# Reading an Antibody Interface on Ribosome-Binding Factor A

## The surface under the antibody

The patch of target covered here is a mixed one: faces of helices, two stretches of loop and a single strand residue. Positive charge is plentiful, a few acidic residues interrupt it, and greasy side chains lie between. The target is ribosome-binding factor A from Cytophagales, possibly just one domain of it; in bacteria this protein helps the small ribosomal subunit mature. The binder is an antibody Fv, a heavy-chain variable domain paired with a light-chain one. Every structure here is modelled, and whether a substitution strengthens, weakens or preserves binding is a computed verdict, not a measured one.

Target sequence: MTQSKRQIKFGKQIQKDLSEIFQKDPRHFFGNSLVTVTGVEMSPDLSFAKTYLSVFPIKDAEEVFYRLDDRKSEVRKLLGNKIGKQVRIIPELAFFHDDTEERASHMDRLIDSLDIPPAEENDEDE

Starting design: VH: QVQLQESGPGLVEPSGTLSLTCAVSGGSIIDQKNWTWVRQTPGTGLEWIGEIREFGLISYNPSLKSRVTISVDKSKNQFSLKLSSVIAADTAAYYCARLPTSSTQTGYWGQGTLVTVSS VL: DIQMTQSPSSLSASVGDRVSITCRASQNIYAVLNWYQQKPGKAPKLLINAASTLQSGVPSRVSGSGSGTDFTLTISSLQSEDFATYYCQQGVFLPVTFGQGTKVEIK

Predicted complex (target, then binder):
Amino acid sequence: MTQSKRQIKFGKQIQKDLSEIFQKDPRHFFGNSLVTVTGVEMSPDLSFAKTYLSVFPIKDAEEVFYRLDDRKSEVRKLLGNKIGKQVRIIPELAFFHDDTEERASHMDRLIDSLDIPPAEENDEDE
Amino acid sequence: QVQLQESGPGLVEPSGTLSLTCAVSGGSIIDQKNWTWVRQTPGTGLEWIGEIREFGLISYNPSLKSRVTISVDKSKNQFSLKLSSVIAADTAAYYCARLPTSSTQTGYWGQGTLVTVSS
Amino acid sequence: DIQMTQSPSSLSASVGDRVSITCRASQNIYAVLNWYQQKPGKAPKLLINAASTLQSGVPSRVSGSGSGTDFTLTISSLQSEDFATYYCQQGVFLPVTFGQGTKVEIK
Repeated sequence: MTQSKRQIKFGKQIQKDLSEIFQKDPRHFFGNSLVTVTGVEMSPDLSFAKTYLSVFPIKDAEEVFYRLDDRKSEVRKLLGNKIGKQVRIIPELAFFHDDTEERASHMDRLIDSLDIPPAEENDEDE
Repeated sequence: QVQLQESGPGLVEPSGTLSLTCAVSGGSIIDQKNWTWVRQTPGTGLEWIGEIREFGLISYNPSLKSRVTISVDKSKNQFSLKLSSVIAADTAAYYCARLPTSSTQTGYWGQGTLVTVSS
Repeated sequence: DIQMTQSPSSLSASVGDRVSITCRASQNIYAVLNWYQQKPGKAPKLLINAASTLQSGVPSRVSGSGSGTDFTLTISSLQSEDFATYYCQQGVFLPVTFGQGTKVEIK
């Protein structure tokens, strides 16, 4: 639920590192969709990172998350090589759809929202 | 269930090479990471030497980096320590261990082996 | 390197006493702090992982707390098997570092 100021700061660094990883080969990770890392929430022991992503067009979100789940180990390896000289802990990653912007927009477009079931039952990073 | 056992010579001549092996039983060295060497003296306490990490990373204490090599033998389920150009200050109890990186991981220690640097 | 400073360096106590040992990191290590117990001639034994997670087989009289830079190990009612040396260890940043130890002796 809540993160300390120090956890928030670590999560922002991981967010930056993940964004840089994805930017090097966005087609590989996302296909043709526009995807942004919008936030990272860290577990208190830093072993787990909940990674929130926005996807445009939103109808492609299921495909994007399928591709990312398939490449999760690759992403984590890239993160480990990027941060590993000074940081001993390489967090496990989980990817969640951030559709807040789409849900807040007025629906003059007849686009069905693809709500990915919230990972809130991914409780307490078990 | 996981057990760690150090082995190697207990006496090493100055300027020689300290060489130890840690056998891992009851678990797979490939499936778990952070296989670690630590040493201890009454004067310096516990000192991390280095560890085998995920993704092919091996990290060493900067104080020892120029003299230390840690390696893994996957087929024997073992990892090893070599410390070259030893001096009297390298006399210590040497432990192999697994130092956990998350609240859900288990840590393990070998029983330790004393290595004496003496002519 | 992150310095880990334990306080006190030693203490004398009796069976039944409550004791607390503190560990201070020279910089933020979040909740990534382990506590070990070591008896003479034996390897360290992990008691507490991630500041507060009690390891299997460790009695409930042992507890850990803290985050950031200040951490505490507490034994609520000392038993004869608790007389040992205790070490803290940070595991966030390389190199991994240990506190200098706190020796708990029988009074």

Residues are numbered sequentially along each chain. On the target, the helices contribute R6, Q7, F10, R76, K77, G80 and G84, the loops P44 to S47 and K85 to I90, and the strand E92. In the starting model, heavy-chain E51 and E54 form salt bridges with target R88 and R76, while heavy-chain F55 lies over R76, K77, G80 and I90. Light-chain Y30 rests on R6, F10 and L46, and the third light-chain loop runs along Q86, V87 and R88.

Each step changes one or two residues of the incumbent, the best design so far. Try to guess each answer before reading on.

## The second and third heavy-chain loops

What happens if an arginine in CDR-H2 becomes a flat aromatic and a serine in CDR-H3 becomes an asparagine, as in heavy-chain R53F/S102N? The modelled interface deteriorates, and the incumbent stays. The R53 side chain hydrogen-bonds to the target backbone at G84, V87 and R88; F53 only lies against R88. Meanwhile N102 sits more firmly on D45 and S47 than S102 did, yet light-chain N28 and Y30 both lose their contact with R6. A likely reason is that phenylalanine cannot replace arginine's polar contacts, but the two substitutions are not separated here.

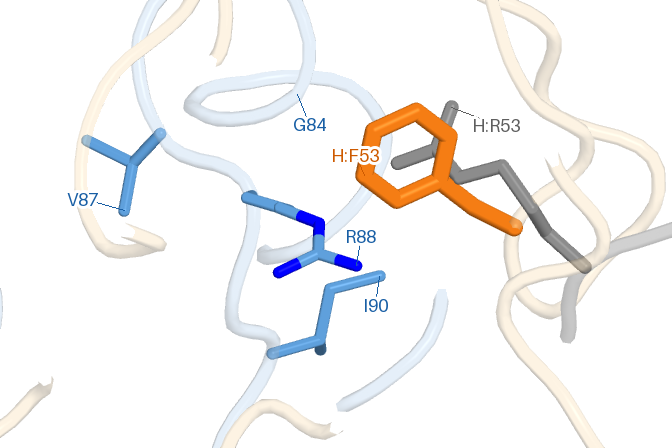
Heavy-chain R53F near target G84, V87, R88 and I90, with the old side chain in gray, the new one in orange and the target's residues in blue. These views use one predicted model apiece and draw its polar contacts as dashes; the text goes by what most predictions agree on, which may be fewer bonds.

## The third light-chain loop

Can one branched greasy residue stand in for another in CDR-L3, as in light-chain L94I? The modelled interface holds level, so the incumbent is retained. L94 pairs backbone to backbone with target Q86 and rests its side chain on R88. I94 keeps both and also touches the Q86 side of the surface. The two side chains are similar in size and equally nonpolar, which probably explains the even result.

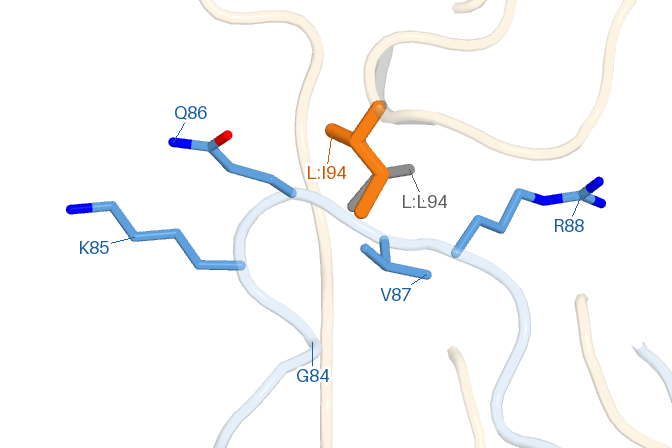
Light-chain L94I beside target G84, K85, Q86, V87 and R88.

And if the same position takes a proline, L94P? Now the modelled interface deteriorates sharply, and the substitution is dropped. The whole predicted pose shifts: P94 ends up against F48, without the backbone pairing to Q86 or the contact with R88. Heavy-chain F55 loses G80, and light-chain N28 and Y30 lose R6. Proline's rigid ring, which restricts the backbone, may be what this position cannot accommodate.

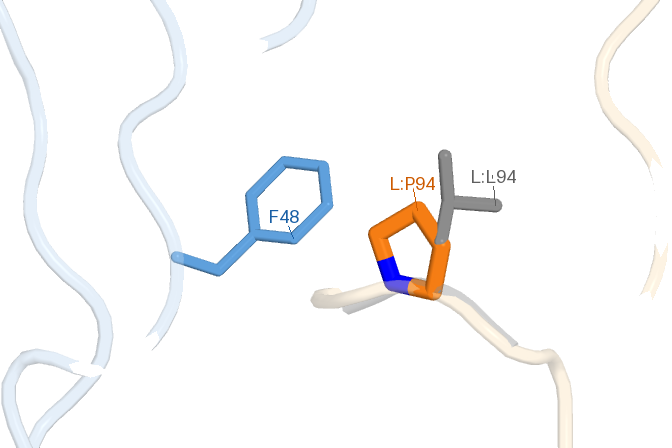
Light-chain L94P near target F48, with the old binder laid onto the new pose.

## The third heavy-chain loop and the first light-chain loop

Does CDR-H3 need its proline, or will a plain alanine do, as in heavy-chain P100A? The modelled interface is essentially unchanged, and the incumbent carries on. P100 only grazes target R88, and so does A100. With so little contact at stake, a neutral result is unsurprising.

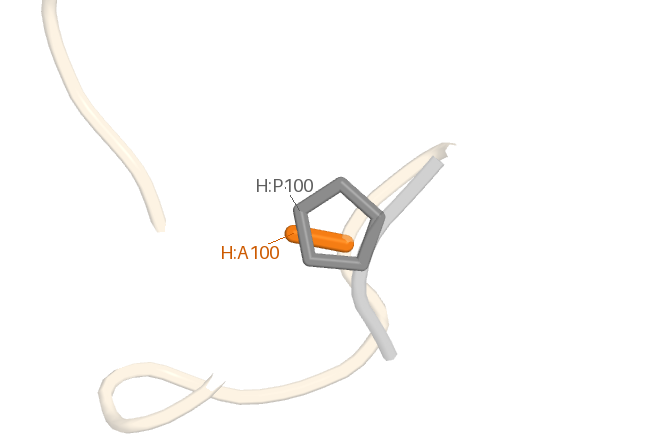
Heavy-chain P100A, with no target residue close enough to be drawn.

One residue along, what does swapping a hydroxyl for a methyl do, in heavy-chain T101V? Again there is no real difference in the modelled interface, and the incumbent keeps its place. T101 lies against target I89; V101 keeps that contact and adds R88. Elsewhere, F55 loses its touch on G80, and E54 comes near E92, which carries the same negative charge. The small gain and these small losses may offset each other.

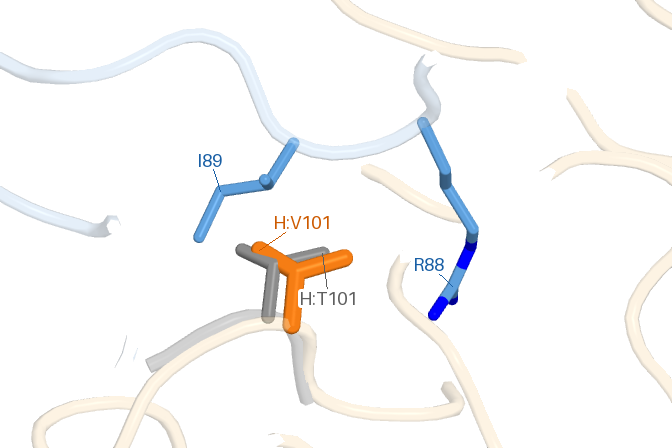
Heavy-chain T101V beside target R88 and I89.

What if a long positive side chain enters CDR-H3 while a large aromatic enters CDR-L1, through heavy-chain S102K and light-chain N28W together? The modelled interface improves, and this pair becomes the new incumbent. S102 has only marginal contact with D45 and S47, whereas K102 rests on S47 and forms a salt bridge with E92. On the light chain, both N28 and W28 lie against R6, the tryptophan offering a broader face. The new opposite-charge pair is a plausible source of the gain, but the step does not show how much each substitution contributes.

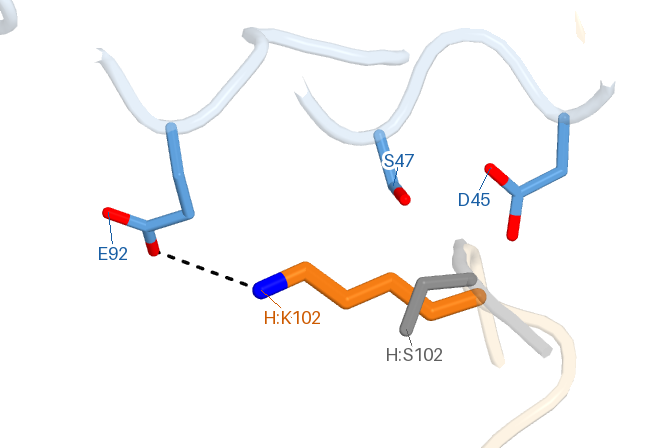
Heavy-chain S102K near target D45, S47 and E92.

## Aromatic residues facing the helices

Can the second heavy-chain loop trade its phenylalanine for proline while the third takes on a tyrosine, in heavy-chain F55P/S103Y? The modelled interface deteriorates badly, and neither substitution is kept. F55 lies over R76 and K77 in the incumbent, while S103 only skims D45. For the variant, the model settles on no trustworthy placement, so there are no new contacts to interpret. Losing a broad aromatic surface could hurt, as could crowding from the larger tyrosine; the contacts cannot say which matters.

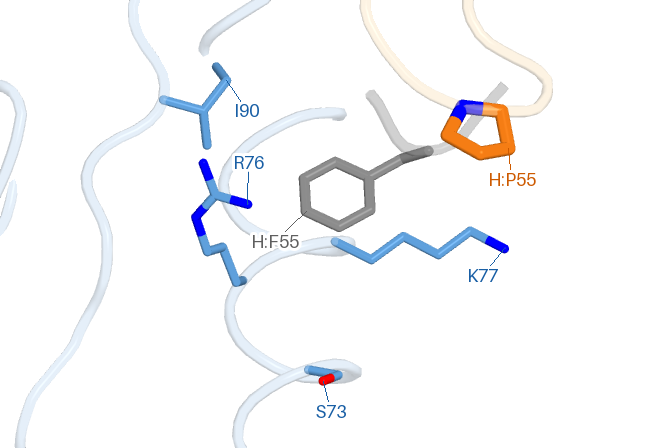
Heavy-chain F55P near target S73, R76, K77 and I90, with the variant laid onto the earlier design's pose.

What does light-chain Y30 in CDR-L1 offer that a leucine would not, if Y30L is tried alone? The modelled interface deteriorates, so the tyrosine stays. Y30 spans R6, F10 and L46; L30 holds L46 and touches D45, but loses R6 and F10. The salt bridge between heavy-chain K102 and E92 also disappears. Leucine is greasy but smaller and not aromatic, so it probably covers this mixed patch less well.

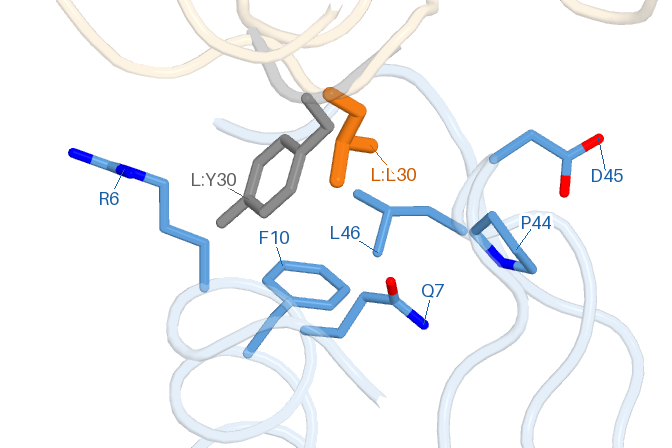
Light-chain Y30L among target R6, Q7, F10, P44, D45 and L46.

Would a negative charge do better so close to an arginine, with light-chain Y30D joined by F93L in CDR-L3? The modelled interface deteriorates severely, and the incumbent is untouched. D30 hydrogen-bonds to S4 and rests on Q7, but no longer covers R6, F10 or L46. L93 still reaches V87 and adds R6, and Q27 and W28 make new hydrogen bonds to R6. Against that, E51 no longer rests on R88, and G91 loses its backbone hydrogen bond there. A small charged residue is a poor substitute for a ring over F10 and L46, which may be part of the trouble, though F93L could contribute too.

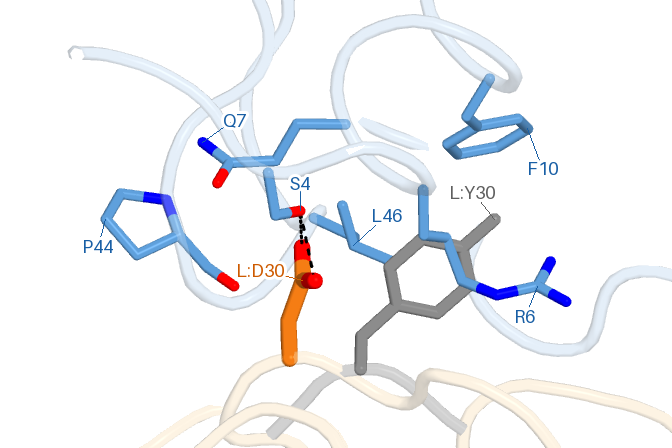
Light-chain Y30D among target S4, R6, Q7, F10, P44 and L46.

## The first and second heavy-chain loops

How does CDR-H1 respond when a neutral asparagine becomes a long, positively charged arginine, in heavy-chain N34R? The modelled interface deteriorates greatly, and N34 remains. That asparagine has only slight contact with target R88, and the variant gives no placement firm enough to read. Still, putting an arginine beside another arginine invites repulsion, and the extra bulk may not fit either.

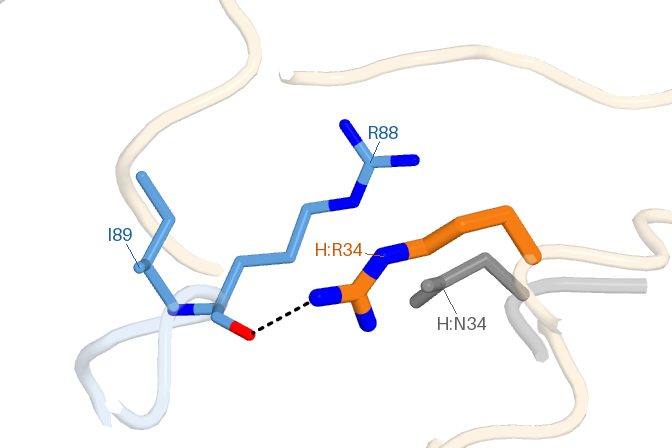
Heavy-chain N34R near target R88 and I89.

What if the CDR-H2 arginine loses its side chain altogether while the CDR-L1 tryptophan returns to asparagine, in heavy-chain R53G and light-chain W28N? The modelled interface deteriorates, and the incumbent survives. R53 hydrogen-bonds to the backbone of G84, V87 and R88 and rests on R88; G53 makes no lasting contact with the target. N28 still lies against R6, as W28 does. The lost arginine contacts are the more visible change, but the asparagine's share remains unknown.

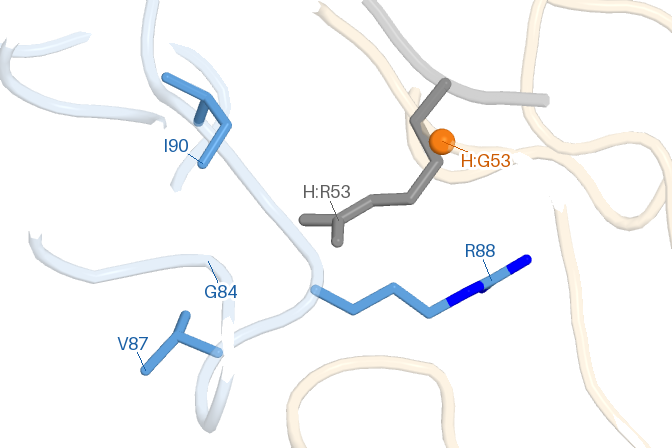
Heavy-chain R53G near target G84, V87, R88 and I90.

Can a small polar residue replace F55 while an aspartate replaces Y30, in heavy-chain F55T and light-chain Y30D? The modelled interface deteriorates heavily, and both aromatics stay. F55 covers R76 and K77, and Y30 covers R6, F10 and L46. The variant has no dependable modelled pose to replace those contacts. Removing two aromatic surfaces at once is a reasonable suspect, though the result cannot be divided between them.

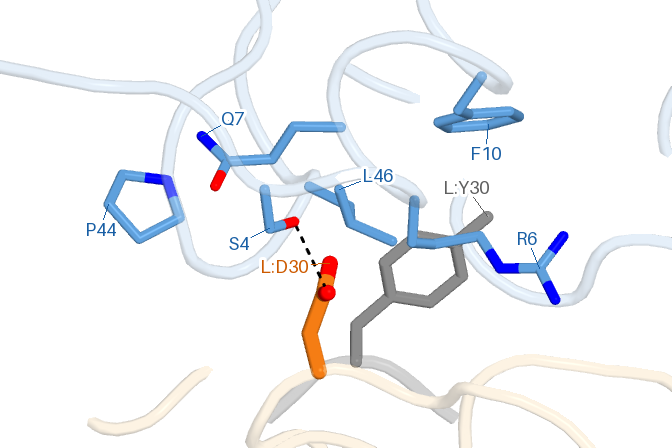
Light-chain Y30D among target S4, R6, Q7, F10, P44 and L46.

## The light-chain loops

Does CDR-L3 accept a proline in place of its glycine, in light-chain G91P? The modelled interface stays about the same, and the incumbent stands. P91 keeps the backbone hydrogen bond that G91 makes to R88, although nearby V32 loses its contact with I89. Keeping that bond probably matters most here. Compare L94P in the same loop: the effect of proline depends on the position.

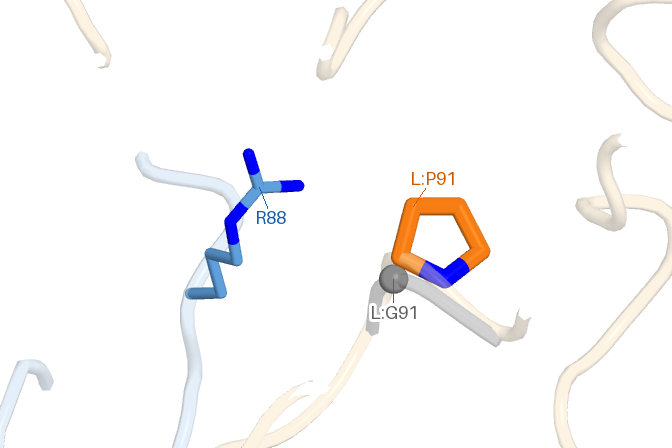
Light-chain G91P beside target R88.

What does a slightly larger greasy side chain do in CDR-L1, in light-chain A31V? The modelled interface improves, and the valine is carried forward. A31 just reaches P44, while V31 lies against both P44 and D45. The added nonpolar bulk likely fills space beside the proline, and because the substitution is made alone, the predicted gain belongs to it.

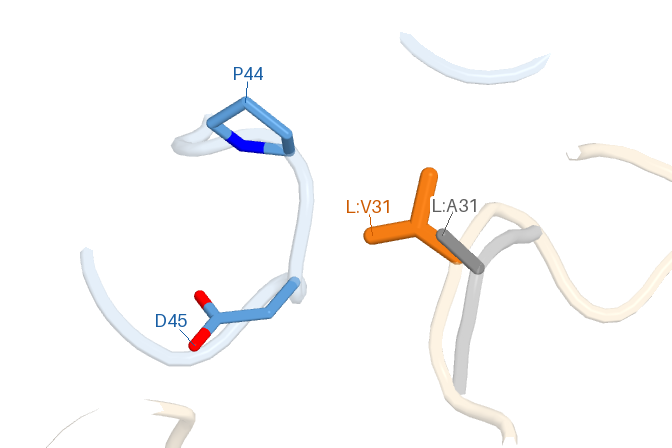
Light-chain A31V beside target P44 and D45.

That makes the overall best design the starting antibody with heavy-chain S102K and light-chain N28W and A31V. Its modelled interface is better than the starting one.

Final design: VH: QVQLQESGPGLVEPSGTLSLTCAVSGGSIIDQKNWTWVRQTPGTGLEWIGEIREFGLISYNPSLKSRVTISVDKSKNQFSLKLSSVIAADTAAYYCARLPTKSTQTGYWGQGTLVTVSS VL: DIQMTQSPSSLSASVGDRVSITCRASQWIYVVLNWYQQKPGKAPKLLINAASTLQSGVPSRVSGSGSGTDFTLTISSLQSEDFATYYCQQGVFLPVTFGQGTKVEIK

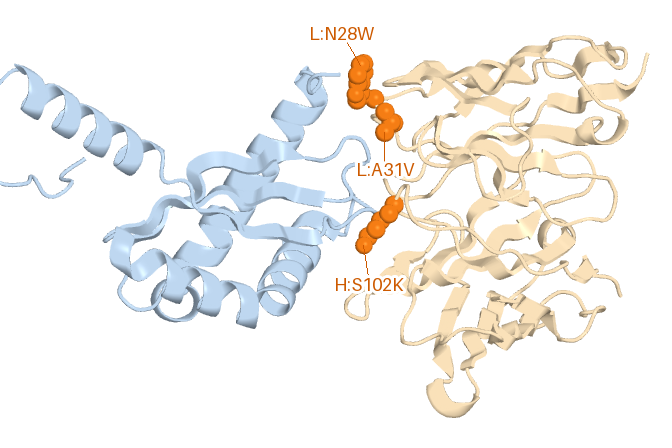
The whole final complex, with the target in pale blue, the binder in pale orange and the side chains that differ from the start as orange spheres.

## What this target wants from a binder

The predictions favor a binder that answers each part of this mixed surface in kind. Around R88 and R76, heavy-chain E51 and E54 supply opposite charge, though neither is tested by substitution. Heavy-chain position 53 appears to want a long polar side chain that can reach the target backbone: phenylalanine and glycine both fare worse, but each arrives with a companion. At heavy-chain 102, lysine can pair with E92, and it is favored together with light-chain W28 rather than proven alone.

Light-chain position 30 has the clearest aromatic preference. Leucine alone is worse, and aspartate fails in both of its combinations. Heavy-chain F55 looks similar, since proline and threonine both fail there, but never on their own. Light-chain 31 favors valine's modest greasy bulk against P44.

Light-chain 94 accepts leucine or isoleucine but not proline, while position 91 tolerates proline. Heavy-chain 100 and 101 are forgiving of the small nonpolar replacements tried. What the predictions advise against is extra positive charge at heavy-chain 34, close to R88, and giving up the broad aromatic at light-chain 30.